Design review of a minibinder against YhfK

The target was the putative sugar epimerase YhfK, or possibly one domain of it.

Target sequence: MKIVVLGATGNVGSRFATQAAQAGHDVIAFARRPEAVPQQKNVSVVQGAAEDTEALAAAARGADAVVVSITGKTSDATFMQDRLPGIIEATKKAGVKRLLLVSVFGAGDTVEKASGFATLVYKVALGKFLADKAAADEILQASGLDWTIAYPVNLKDKKALAETAAVKPLRAVAKVPGLPTLPMDNAAGALLNIVTDPSTVHERLLITTPNGWKPAAN

Starting binder sequence: SEEEEDEEILEALYEFYERNMGGYDREEMEEAGKEATLEDLDFLIDLLKQFDDEEVKKLLYFTMAVGLRAMGPSEEVLEFIRKNRKKFREFLGR

All structures and binding outcomes described here were predicted by computation, and none was measured.

Round 1 combined E35Q, A36K and D46E, which seemed to hurt predicted binding badly. In the starting binder, Glu35 hydrogen-bonded to the backbone of target Gly116, Ala36 lay against target Phe117, and Asp46 formed a salt bridge with target Lys156. The variant could not be placed reliably on the target. A long, charged lysine may have been a poor partner for the aromatic ring, but the changes were not tested separately. The starting design was retained.

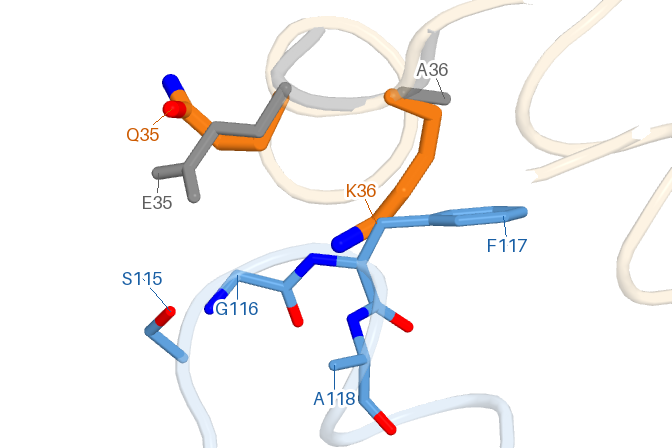
E35Q and A36K, overlaid on the earlier pose near target Gly116 and Phe117, with old side chains in gray, new ones in orange and target residues in blue. Each close-up shows one of several predicted models, with close polar atoms joined by dashes; the text goes by what most predictions agree on, which may be fewer bonds.

Round 2 tried A32F, which was predicted to make the binder inferior to the starting design. Ala32, in the binder's second helix, grazed target Gly116, Phe117 and Leu120. Phenylalanine settled against Gly116, and hydrogen bonds to the target backbone appeared elsewhere, but packing with target Val124, Leu126 and Phe129 was lost. The ring may have gained a local contact at the expense of the wider fit, and it was dropped.

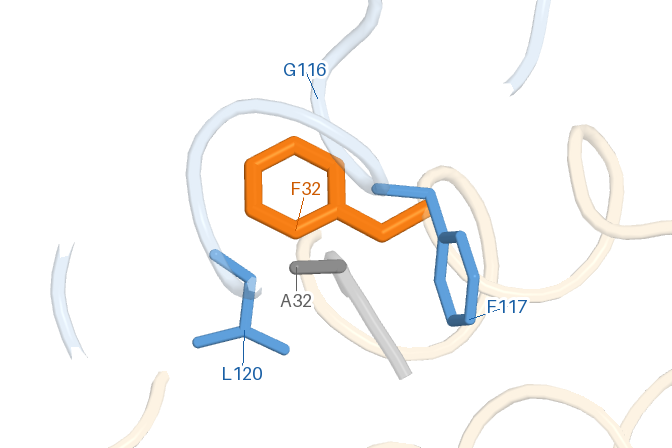
A32F beside target Gly116, Phe117 and Leu120.

In round 3, the modeled complex suggested that L44G, L59M and L60G greatly loosened binding. Binder Leu44 had covered target Phe117 and Val121, whereas glycine made no lasting contact. Binder Met59 kept target Val124 but lost Ala125, which binder Gly60 now hardly reached. The glycines removed nonpolar surface and may also have destabilized the third and fourth helices. The leucines stayed.

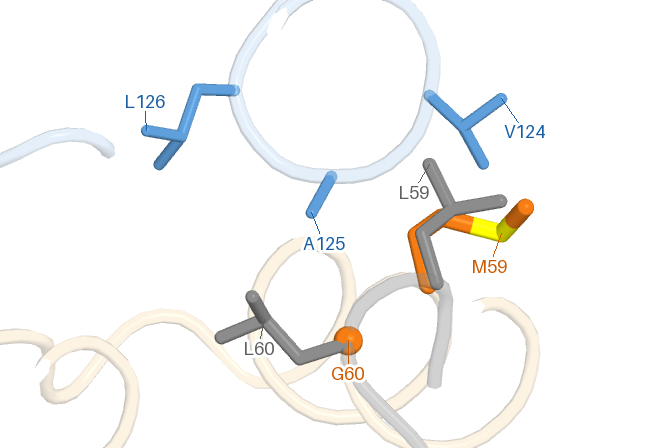
L59M and L60G beside target Val124, Ala125 and Leu126.

When D40W, L41W and D52Y were applied in round 4, binding was expected to weaken sharply. Binder Trp40 added target Ala118 and Val121 to the aspartate's contacts with Phe117 and Leu179. However, binder Trp41 lost the leucine's contact with Phe117, and binder Tyr52 gave up the aspartate's hydrogen bonds to target Thr74. These losses plausibly outweighed the added packing, and the set was discarded.

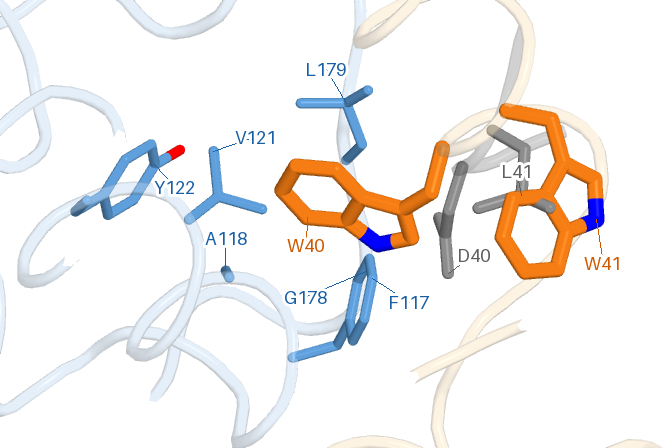
D40W and L41W with target residues including Phe117, Val121 and Leu179.

Round 5 introduced G33A, which seemed to help predicted binding. Gly33, in the binder's second helix, only brushed target Phe117, and alanine brushed Leu120 as well. Next door, binder Ala32 gained a backbone-to-backbone hydrogen bond with Phe117. Binder Met29 and Asp53 reached target Val124 and Ser75, respectively, although binder Leu47, Leu59 and Val66 lost some packing. Alanine favors a helix more than glycine does, so it may have steadied this segment against the target. This became the best design so far.

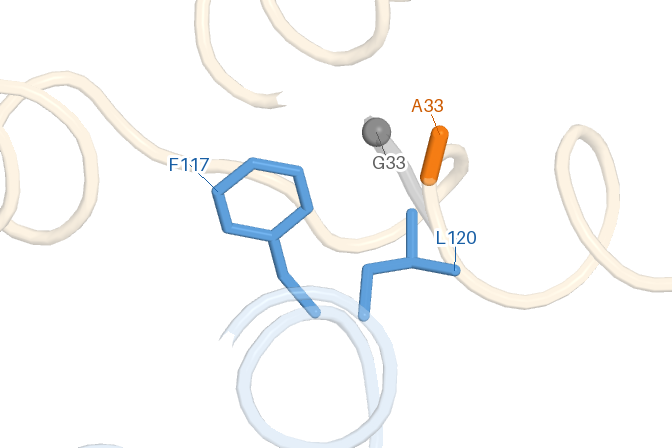
G33A beside target Phe117 and Leu120.

Round 6 brought L41E, F43L and E55Q, predicted to leave the binder far inferior to the best design so far. Binder Leu41 had rested on target Phe117, binder Phe43 on target Asn154 and Leu179, and binder Glu55 had paired with target Lys128. No dependable pose emerged to show new contacts. A carboxylate against Phe117 was a plausible liability, though its share of the damage was unknown. None of the changes was kept.

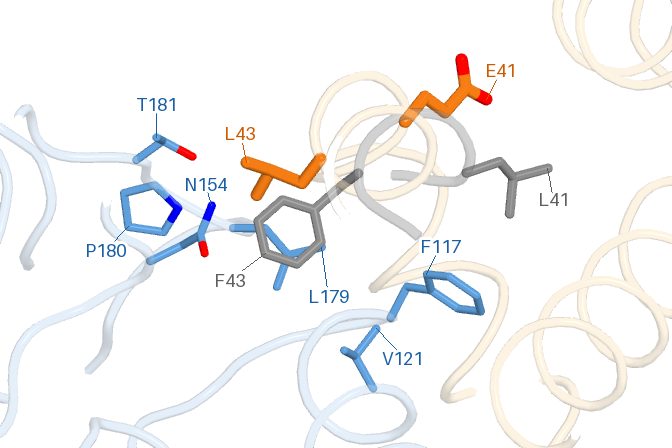
F43L and L41E, overlaid on the earlier pose near target Phe117, Asn154 and Leu179.

In round 7, the model suggested that F43A, Q50M and L59K tightened binding greatly. In the binder's third helix, Ala43 kept the phenylalanine's contact with target Leu179 but released Asn154. Binder Met50 skimmed target Asn154, as glutamine had, and also Thr74. In the fourth helix, Lys59 lay along target Val124 and Ala125, presumably through its hydrocarbon stem, where leucine had covered just Ala125.

Binder Asp40 also gained contact with target Gly178 and a hydrogen bond to the Leu179 backbone, and binder Leu44 reached Leu179. Some contacts disappeared, including the salt bridge to target Lys128. Removing the ring at binder position 43 may have let the third helix sit closer to the target's Leu179 loop, but no variant isolated that change. All three joined G33A in the best design so far.

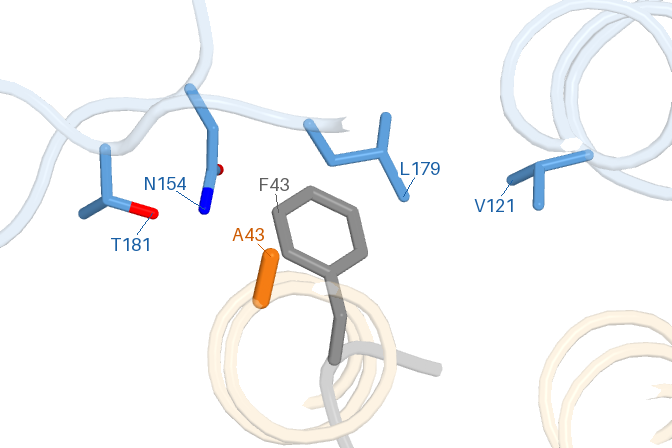
F43A among target Val121, Asn154, Leu179 and Thr181.

With D40F, A43F and T63L in round 8, the hold on the target was expected to weaken greatly. Binder Phe40 spread onto target Ala118 and Leu179 but lacked the aspartate's hydrogen bond. Binder Phe43 regained target Asn154, and binder Leu63 added target Leu120 to the threonine's Val121 and Val124 contacts. Meanwhile, binder Leu41 and Leu44 lost target Phe117 and Leu179, respectively. The added bulk may have undone the third helix's fit, and the changes were set aside.

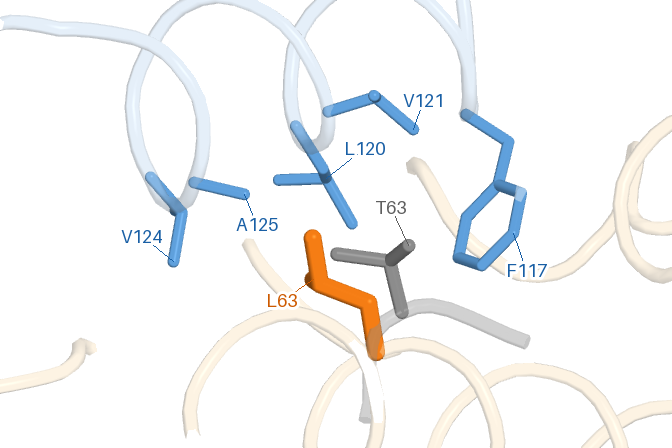
T63L with target residues including Leu120, Val121 and Val124.

Round 9 tested D52T, which seemed to matter little for predicted binding. Asp52, in a binder loop, had hydrogen-bonded to target Thr74, while threonine found no consistent partner. Its neighbor Asp53 formed hydrogen bonds to Thr74 and the backbone of target Ser75, possibly compensating. The salt bridge to target Lys156 also vanished with no evident net cost. Asp52 was retained.

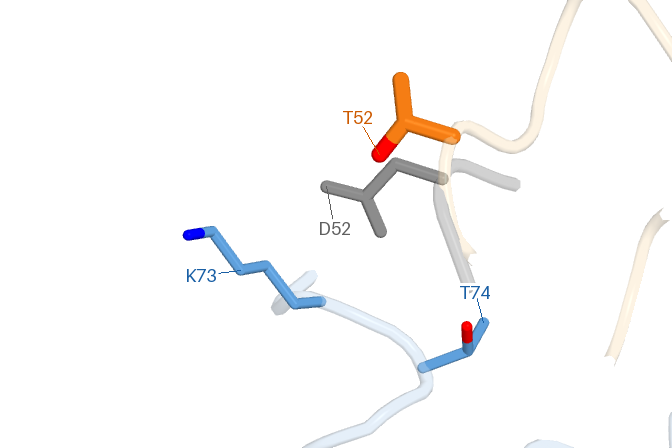
D52T beside target Lys73 and Thr74.

Round 10 combined E35Q, F51K and K59F, giving a predicted binder far inferior to the best design so far. Binder position 35 had no stable contact before or after. Binder Phe51 had nestled against target Thr74, Leu126 and Phe129, and lysine traded that packing for hydrogen bonds to Thr74 and the Ala125 backbone. Binder Phe59 met target Leu120 and Val124 instead of Val124 and Ala125, and the whole pose moved. Lost nonpolar cover at position 51 may have contributed. The set was rejected.

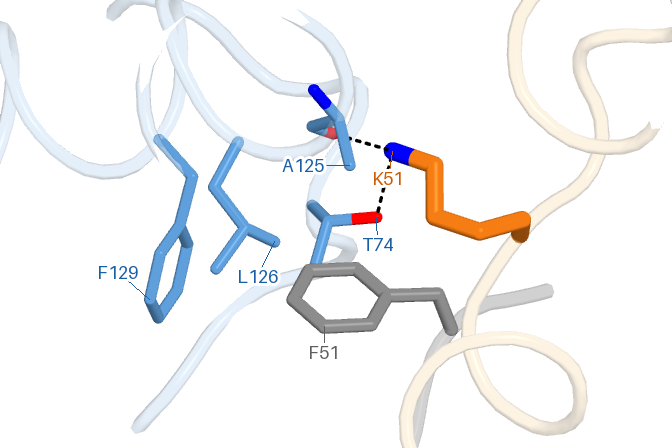
F51K among target Thr74, Ala125, Leu126 and Phe129.

In round 11, the modeled complex indicated that D40R loosened binding severely. Like the binder's aspartate, arginine lay against target Phe117 and Gly178, but it made no hydrogen bond to the Leu179 backbone. Binder Leu41 also came off Phe117. A short carboxylate can accept a hydrogen bond from a backbone amide, which an arginine side chain cannot, and this probably explained part of the loss. Asp40 stayed.

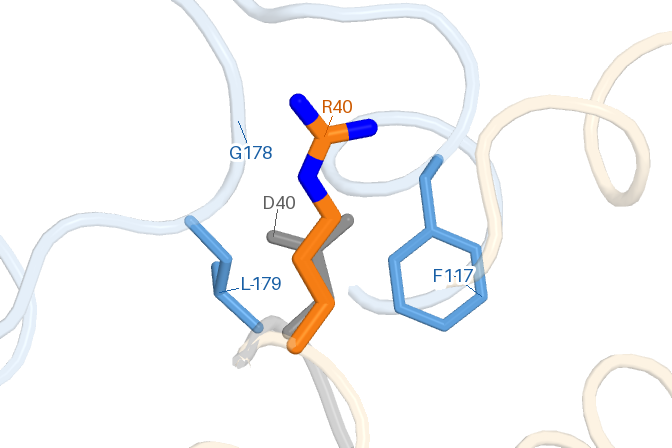
D40R beside target Phe117, Gly178 and Leu179.

When round 12 applied M29F, V56I and T63Y, binding was expected to become much weaker. Binder position 29 still met target Leu120, and position 56 still only grazed target Ala125 and Leu126. Binder Tyr63 extended the threonine's footprint to target Phe117, Leu120 and Ala125. Nearby, binder Leu60 lost Ala125, and binder Lys59 exchanged its packing against target Val124 for a hydrogen bond to that residue's backbone. Tyrosine may have crowded its neighbors away from the target helix. Nothing was carried forward.

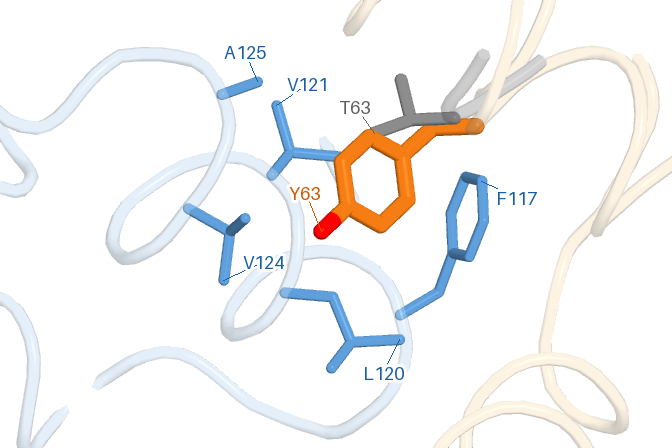
T63Y among target Phe117, Leu120, Val121, Val124 and Ala125.

Round 13 made D46N, F51M and V66T, which together seemed to leave predicted binding about the same. Binder Asn46 still touched target Lys156 but replaced the salt bridge with hydrogen bonds to target Asn154 and the Leu155 backbone. Binder Met51 kept only target Thr74 among the phenylalanine's partners, and binder Thr66 drew back from target Leu120. New packing elsewhere with target Lys73, Ser75 and Met184 may have balanced the losses. The changes were not adopted.

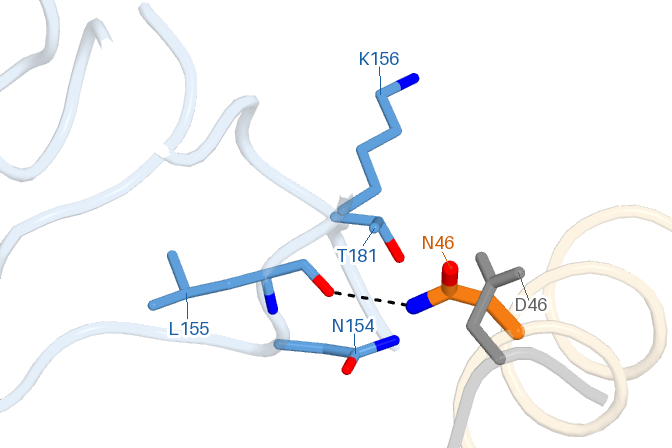
D46N among target Asn154, Leu155, Lys156 and Thr181.

Round 14 tried E35T, L41Y and F51K, predicted to make the binder inferior to the best design so far. Binder Thr35 gained a hydrogen bond to the backbone of target Phe117, and binder Tyr41 preserved the leucine's packing against that residue. Binder Lys51, however, scarcely reached target Thr74 and Leu126 and lost Phe129. As in round 10, lysine appeared ill suited to this largely nonpolar patch, although it was never tested alone. The set was dropped.

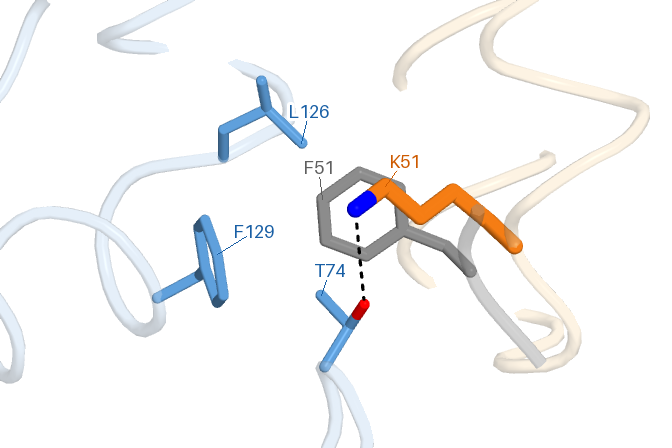
F51K beside target Thr74, Leu126 and Phe129.

In round 15, the model suggested that L47Q left binding essentially unchanged. In the binder's third helix, glutamine kept the leucine's contact with target Asn154 and added a hydrogen bond to the Leu155 backbone. Binder Glu28 gained a salt bridge with target Lys123, while binder Asp46 lost its own with target Lys156. These exchanges may have roughly canceled, and Leu47 was retained.

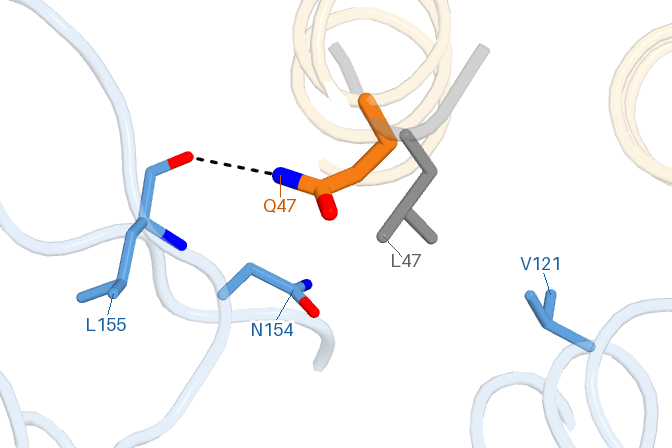
L47Q beside target Val121, Asn154 and Leu155.

The best design overall came from round 7 and carried G33A, F43A, Q50M and L59K. It was predicted to bind far better than the starting design, with a confidently modeled interface.

Final binder sequence: SEEEEDEEILEALYEFYERNMGGYDREEMEEAAKEATLEDLDALIDLLKMFDDEEVKKKLYFTMAVGLRAMGPSEEVLEFIRKNRKKFREFLGR

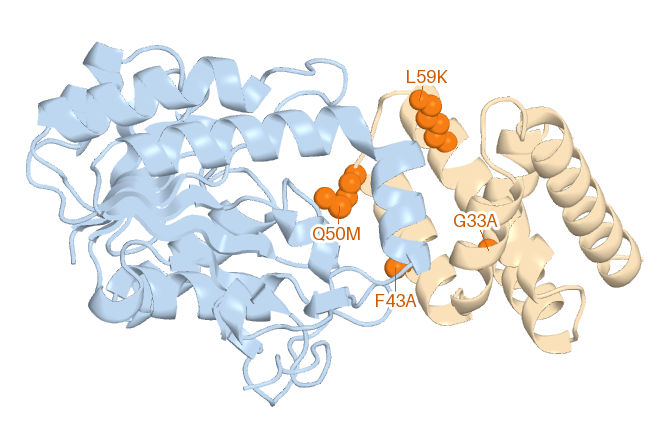
The final complex, with the target in pale blue, the binder in pale orange and side chains that differ from the start as orange spheres.

The predictions favored moderately sized, mostly nonpolar side chains over the target helix bearing Phe117, Leu120, Val121, Val124 and Ala125. Binder Ala36, Leu41, Leu44, Leu60 and Thr63 supplied much of that cover, supported by Tyr24, Met29, Lys59, Phe62 and Val66. Single changes favored alanine at binder positions 32 and 33, and aspartate over arginine at 40, where it hydrogen-bonded to the backbone of target Leu179. Grouped changes pointed less firmly to a small residue at binder position 43 and a nonpolar one at 51, facing target Thr74, Leu126 and Phe129. Binder positions 46, 47 and 52 tolerated neutral polar replacements. The predictions argued against phenylalanine at 32 and arginine at 40 and, on the evidence of combinations only, against aromatic bulk at 40 or 63, glycine at 44 or 60, and charge at 36, 41 or 51.